Design review of a minibinder against an ArsR family transcriptional regulator from Leptonema illini

Target sequence, which may be a single domain of the regulator: MLADPEVQSLKAVADPVRLRILHMLFHQKELCVCQFSAVLRISYTSLSKHLQILKQAGLVTDDRRGRWVYYAIARQSWNPSAKAVLACARRLTTGQPYTTDLLDTGKVLCCELEDVASRGPAFFDSAQSGKKSCATC

Starting binder, 69 residues: SSSPLTDAEQEELEAELVRMGEENGDPIPRERARRLVAAFRANGFSAETIREFFRAFLEDLRELRREQQ

Co-folded model of the target and the binder:
């Protein structure tokens, strides 16, 4: 019997933004909230709602390190439905925009978190601080 | 480009998900199937994508439960 928590986990991946978040985390051990905001080009308010939905569904965990919050795929060996949902999300996240998301994630990972956070969802729009370059990765 | 689901197509897909759950040993009540299909419909997913996703989910769930023995 598929109970309400299992259905909630399925519903958690029924959203294009949440699929992009999961896909980024399939290819990175963890990512900071500011890095998601930059790659996805969405506000922290909208992003927070998506991350909370994924966390409540048991698909991601968070870890606060000072002022930075990191997210990672949840490792729940006792919950086969969450594992199955994540496996299916991997199958759904092929092609665009997921390919571009990985390239953009790579670029963001070369930058200091403070720089990423200061630009937020506009990170790729312009080089407003222009002279500051990211470290080579 | 895919068309949005009609109400009739949504009802048929709901019934399909119920049948798939029963056949795979993981039944889903019609009301829960409705909520699931509605969530996918709200974000513009095609009937084919919803069907394939649910089938793959049931297959993976069954295999993962066996591995826990």
């Amino acid at each position: 019997m598929l109970a309400d928590p299992e259905v909630q986990s399925l519903k958690a991946v029924a959203d294009p933004v949440r699929l992009r978040i999961l896909h980024m985390l399939f290819h990175q051990k963890e990512l900071c909230v500011c890095q998601f905001s930059a790659v996805l080009r969405i506000s922290y308010t909208s992003l927070s709602k998506h991350l909370q939905i994924l966390k409540q569904a048991g698909l991601v965990t968070d870890d606060r390190r000072g002022r930075w919050v990191y997210y990672a795929i949840a490792r729940q060996s006792w919950n086969p439905s969450a594992k199955a949902v994540l496996a299916c999300a991997r199958r759904l996240t092929t092609g665009q925009p997921y390919t571009t998301d990985l390239l953009d994630t790579g670029k963001v990972l070369c930058c200091e978190l403070e720089d990423v956070a200061s630009r937020g969802p506009a990170f790729f729009d312009s080089a407003q601080s222009g002279k500051k370059s990211c470290a080579t990765c | 480009s895919s068309s949005p689901l009609t109400d009739a197509e949504q009802e048929e897909l709901e019934a399909e998900l119920v049948r798939m759950g029963e056949e795979n040993g993981d039944p889903i009540p019609r009301e829960r199937a409705r909520r699931l299909v509605a969530a996918f419909r709200a974000n513009g997913f095609s009937a084919e994508t919803i069907r394939e996703f649910f089938r793959a989910f049931l297959e993976d769930l069954r295999e993962l439960r066996r591995e826990q023995q």

The site joined two stretches of the target, Met1 to Leu19 and a helical segment beginning around Pro80. Much of it was nonpolar, including Leu2, Leu10, Ala14, Ala84 and Leu92, with charges supplied by residues such as Asp4, Glu6 and Arg91. The binder met it with its second and third helices and two loops.

All structures and changes in binding described here came from computation, with nothing measured. A script chose the swaps, and each mutant was built on and compared with the best design so far, called the reference.

The first mutant combined F40Q and D60W. The binder's Phe40, in helix 2, had rested on target Ala14, while Asp60, in helix 3, had touched target Ala84 and formed a salt bridge with Arg91. Adding both swaps was predicted to make binding far weaker, and they were dropped. The mutant could not be placed reliably on the target, so its contacts were unknown. Losing an aromatic contact, losing a charge pair or adding bulk could each have hurt, and neither swap could be blamed alone.

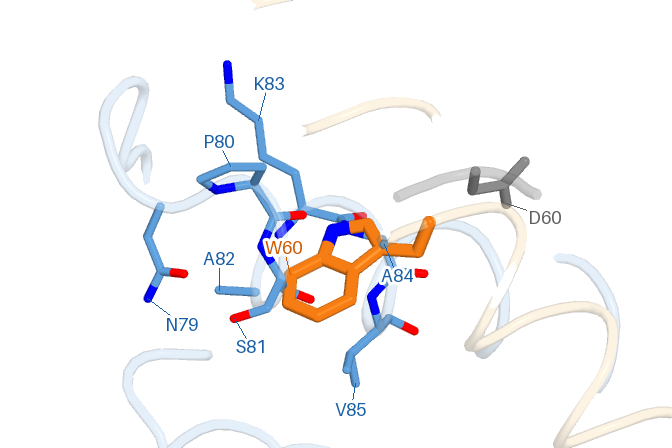
D60W is overlaid on the earlier design's pose near target Asn79 to Val85, with the old side chain gray, the new one orange and target residues blue. Dashes in these pictures mark polar contacts in a single prediction; a bond that most other predictions lack is treated as absent in the text.

D60E changed the same aspartate, which lay against target Ala84 and Arg91. With this swap in place, predicted binding rose, and the mutant became the reference. Glu60 kept both interactions and also reached target Ala87. Nearby, binder Glu59 paired with target Arg91 and binder Phe57 met target Cys88. Binder Leu61 shifted from target Pro80 and Ser81 to Ala84, and binder Arg65 lost its salt bridge to target Glu6. The extra methylene probably let the acid cover more of the target helix while still reaching the arginine.

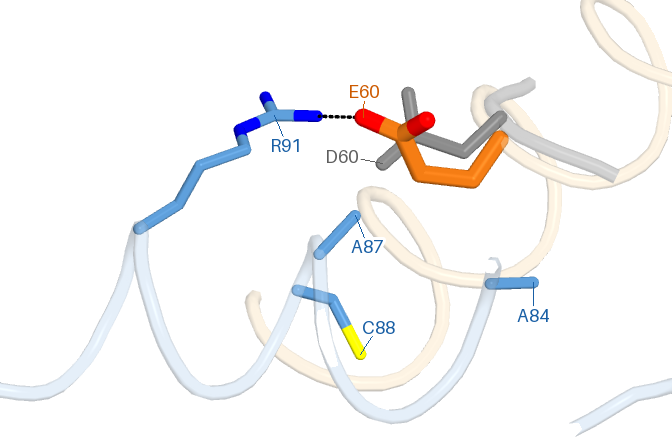
D60E is shown with target Ala84, Ala87, Cys88 and Arg91.

T49R replaced a helix 3 threonine that had no lasting contact with the target. Relative to the reference, the swap was judged likely to benefit binding, and it was carried forward. Arg49 lay against target Leu92 and hydrogen bonded to its backbone. Arginine's length apparently bridged a gap that threonine could not, offering a carbon chain for packing and a hydrogen bond donor at its tip.

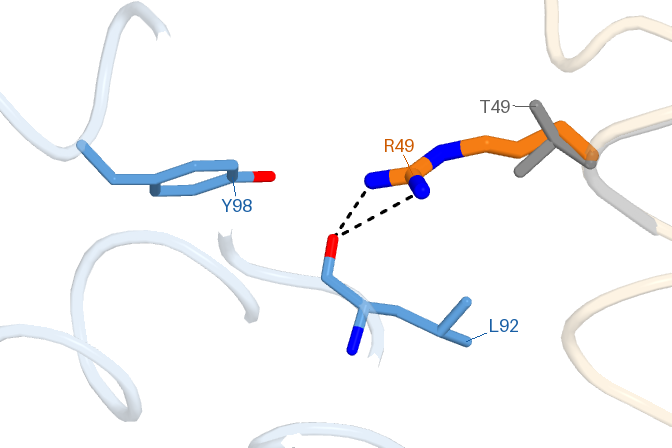
T49R is shown with target Leu92 and Tyr98.

L58W enlarged a helix 3 leucine that only grazed target Leu2. Adding it was expected to weaken binding, so Leu58 stayed. The tryptophan did settle on Leu2, and binder Leu36 gained contact with target Lys11. However, the binder's Phe54 lost target Leu2, its Arg32 lost target Ala3, and its Arg35 lost the salt bridge to target Asp4. The large ring seemed to win its place by disturbing the fit around the target's N-terminus.

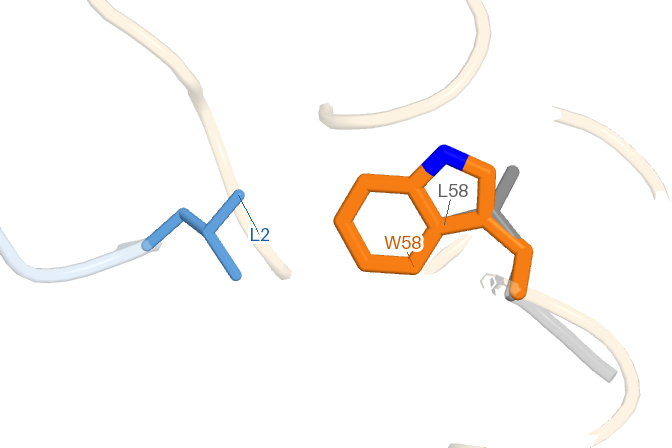
L58W is shown with target Leu2.

F54M exchanged a helix 3 ring that touched target Leu2 and Leu10. With methionine in place, computed binding stayed about level, and the reference was unchanged. Met54 held only Leu10, and contacts also lapsed between binder Asp26 and target Leu2 and between binder Ala56 and target Cys88. A flexible nonpolar chain on Leu10 may have been enough here, although the contacts did not explain why the losses cost so little.

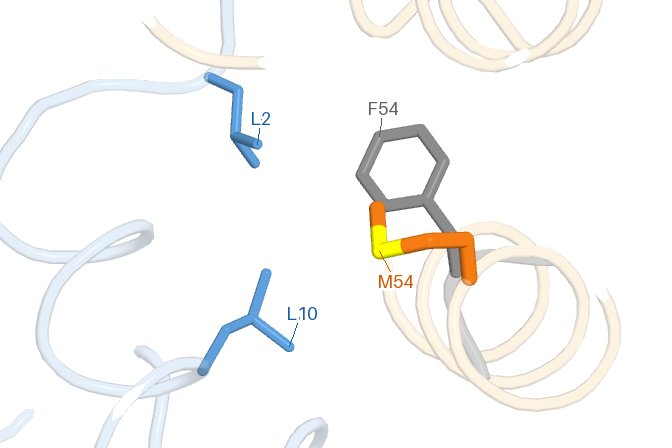
F54M is shown with target Leu2 and Leu10.

F45S altered the loop between binder helices 2 and 3, where Phe45 covered target Ala14, Asp15, Pro16 and Leu19. The swap was predicted to be highly detrimental compared with the reference and was discarded. Ser45 made no persistent contact, and binder Asn43 picked up some packing on target Ala14. Serine was presumably too small and polar to cover this largely nonpolar patch.

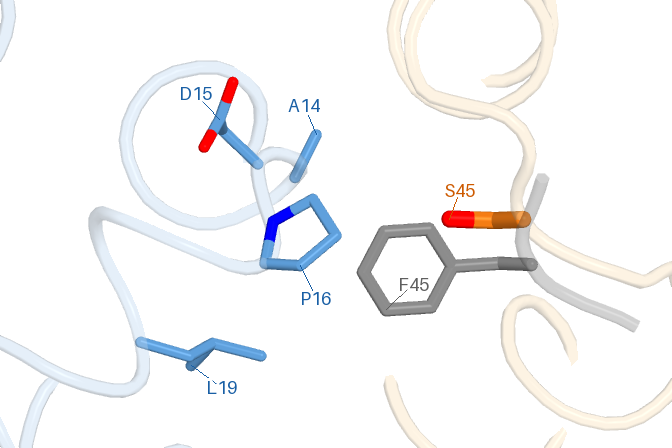
F45S is shown with target Ala14, Asp15, Pro16 and Leu19.

F57T replaced a helix 3 phenylalanine that sat among target Leu2, Leu10, Ala84 and Val85. Introducing it was expected to make binding much weaker, and Phe57 was retained. Thr57 reached only Leu10. The ring had spanned both stretches of the site, which a short, branched side chain probably could not do. Threonine's lower preference for helices may have added to the cost.

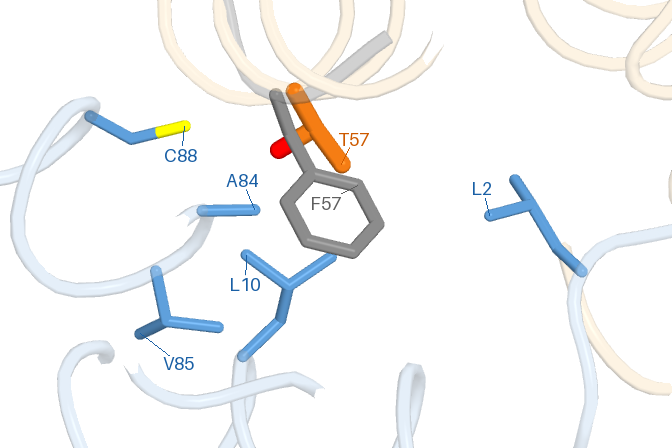
F57T is shown with target Leu2, Leu10, Ala84, Val85 and Cys88.

F45M returned to the binder loop and the ring lying over target Ala14, Asp15, Pro16 and Leu19. With this swap, modelled binding fell steeply, and the reference stood. Met45 merely brushed target Val13, Ala14, Leu19 and Leu92. Nonpolar character alone seemed insufficient, perhaps because a flexible chain could not reproduce the broad, rigid face of the ring.

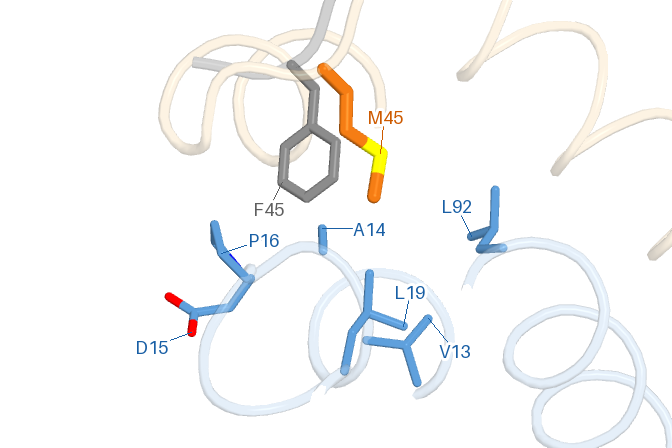
F45M is shown with target Val13, Ala14, Asp15, Pro16, Leu19 and Leu92.

F45Y added a hydroxyl to that same ring on the target's Ala14 to Leu19 patch. Against the reference, it was judged likely to harm binding, though less severely than serine or methionine had, and it was not kept. Tyr45 still touched target Ala14 and Pro16 but lost Asp15 and Leu19. The ring probably preserved part of the fit, while the hydroxyl, which needs room and a polar partner, may have displaced it.

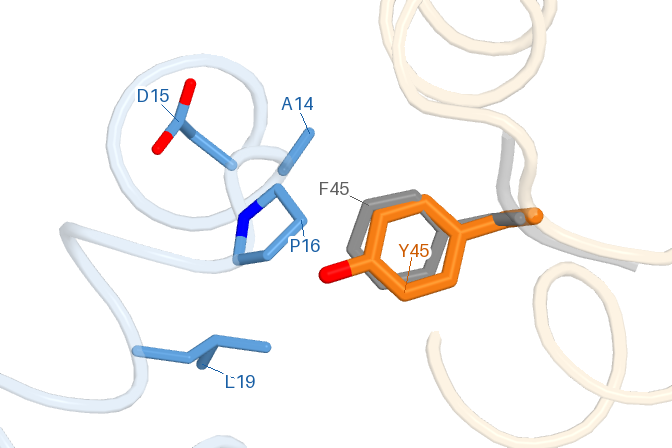
F45Y is shown with target Ala14, Asp15, Pro16 and Leu19.

L61Y and L64V were made together in binder helix 3, where Leu61 touched target Ala84 and Leu64 touched target Lys83. Adding the pair was predicted to tighten binding, and both entered the reference alongside D60E and T49R. Tyr61 contacted target Leu2, Glu6, Pro80, Ser81 and Ala84, and hydrogen bonded to Glu6. Val64 sat against target Pro80, Lys83 and Ala84. The tyrosine plausibly linked the two stretches of the site, its hydroxyl finding a partner, while the smaller valine may have made room. Neither swap was tested alone, so the gain belonged to the pair.

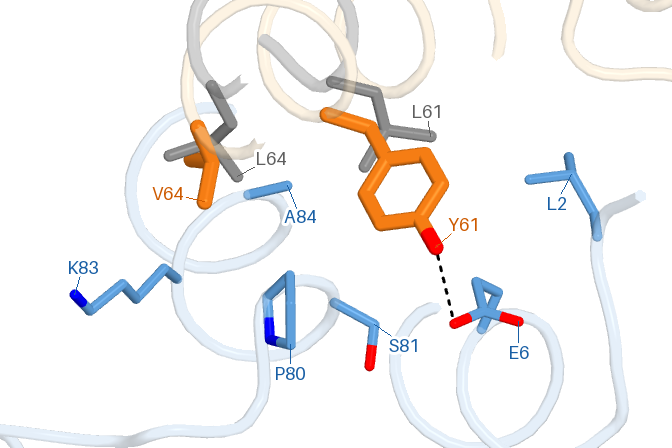
L61Y and L64V are shown with target Leu2, Glu6, Pro80, Ser81, Lys83 and Ala84.

F45M was then made on this new reference, in which Phe45 still covered target Ala14, Asp15, Pro16 and Leu19. With methionine there, predicted binding fell, though less sharply than before, and the swap was dropped. This time Met45 held Ala14, Asp15 and Pro16 but not Leu19, and binder Asn43 traded packing on target Pro16 for Ala14. Every replacement for Phe45 had given up firm contact with target Leu19, which suggested that reaching it was part of the ring's value.

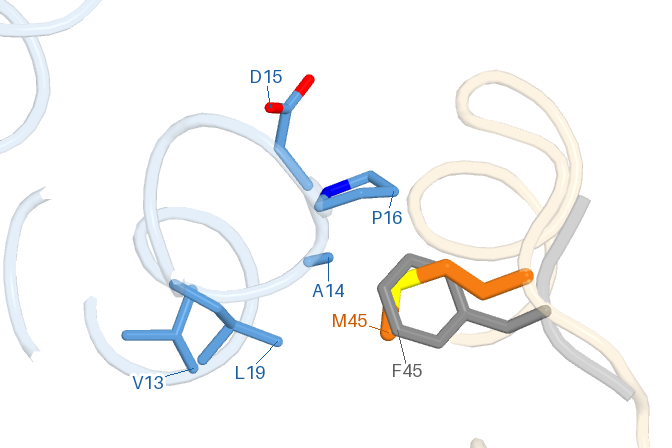
F45M is shown with target Val13, Ala14, Asp15, Pro16 and Leu19.

Q68A shortened a glutamine near the end of binder helix 3 that just skimmed target Pro80. The swap was computed to be about neutral relative to the reference and was not adopted. Ala68 had no stable contact with the target. The glutamine had probably contributed too little for its removal to matter.

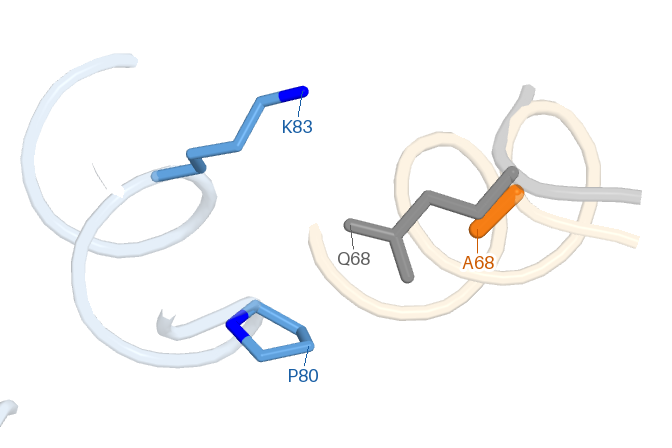
Q68A is shown with target Pro80 and Lys83.

D26N and R32M came as a pair. Binder Asp26, in a loop, touched target Leu2. Binder Arg32, in helix 2, hydrogen bonded to the backbone of that leucine, lay against target Ala3 and Val7, and formed a salt bridge with target Asp4. Adding both swaps was expected to make little difference to binding, and the reference stayed. Asn26 kept the Leu2 contact, while Met32 kept only Val7. The arginine's polar interactions may have been worth little in competition with water, or one swap may have offset the other.

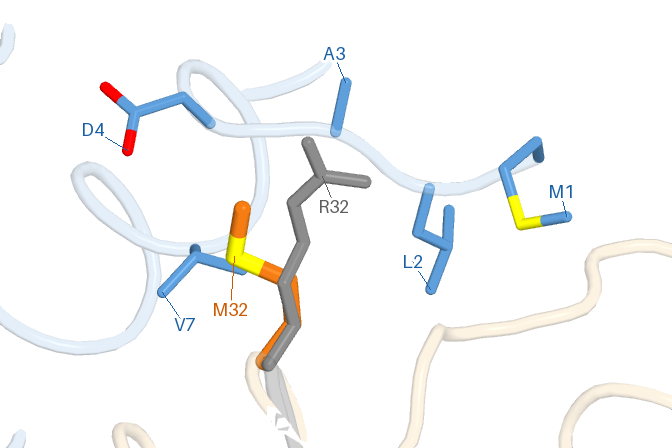
R32M is shown with target Met1, Leu2, Ala3, Asp4 and Val7.

E52Q removed the charge from a helix 3 glutamate that leaned on target Leu92. With glutamine in place, modelled binding held roughly steady, and Glu52 was kept. Gln52 touched the same leucine. That contact presumably depended on the side chain's size and shape, which the two residues nearly share.

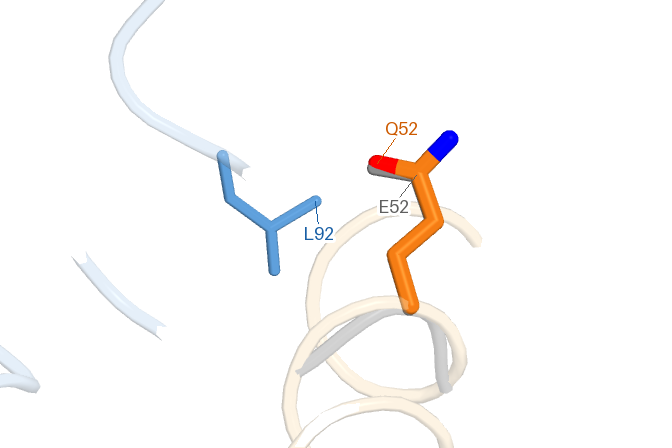
E52Q is shown with target Leu92.

L36V trimmed a helix 2 leucine that rested on target Leu10. Compared with the reference, it was judged likely to be neutral for binding and was not carried forward. Val36 kept Leu10 and also touched target Val7. Either nonpolar side chain appeared able to fill this space.

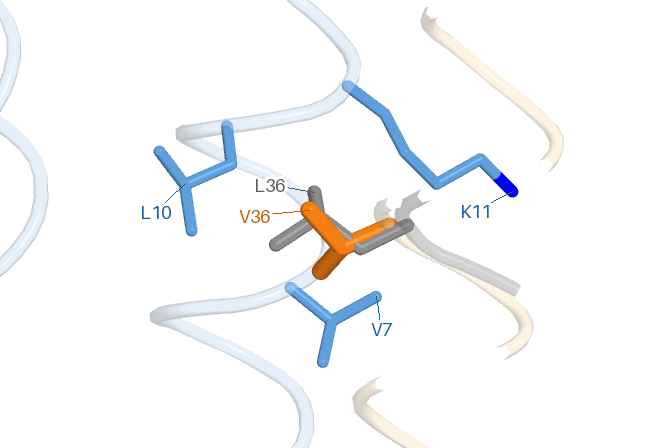
L36V is shown with target Val7, Leu10 and Lys11.

R55Q replaced a helix 3 arginine with no sustained target contact. Adding it was predicted to leave binding about the same, and the reference was retained. Gln55 did not engage the target either, so the position probably lay outside the working interface.

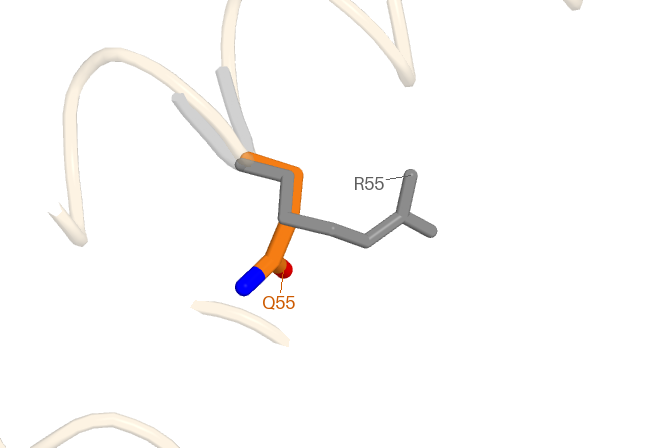
R55Q is shown with no target residue near enough to draw.

The best design overall carried T49R, D60E, L61Y and L64V. It was predicted to bind far better than the starting binder, and its interface was modelled with confidence.

Final binder sequence: SSSPLTDAEQEELEAELVRMGEENGDPIPRERARRLVAAFRANGFSAERIREFFRAFLEEYREVRREQQ

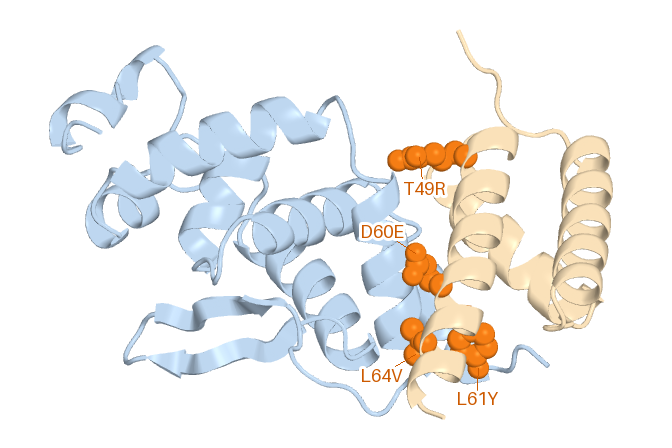
The whole final complex is shown with the target pale blue, the binder pale orange and the side chains that differ from the start as orange spheres.

Taken together, the predictions favored a binder anchored by two phenylalanines, Phe45 on the target's Ala14 to Leu19 patch and Phe57 between target Leu2, Leu10, Ala84 and Val85. Around these they favored side chains that combined packing with a polar interaction: glutamate at binder position 60 for target Arg91, arginine at 49 for the backbone of target Leu92, and tyrosine at 61 for target Glu6, accompanied by valine at 64. Binder positions 36 and 54 tolerated the other nonpolar residues tried, and the swaps at 52, 55 and 68, and at 26 and 32 together, made little predicted difference. The changes to avoid, by these predictions, were replacing Phe45 even with tyrosine or methionine, shrinking Phe57 to a small polar residue, crowding target Leu2 with tryptophan at binder position 58, and combining glutamine at 40 with tryptophan at 60.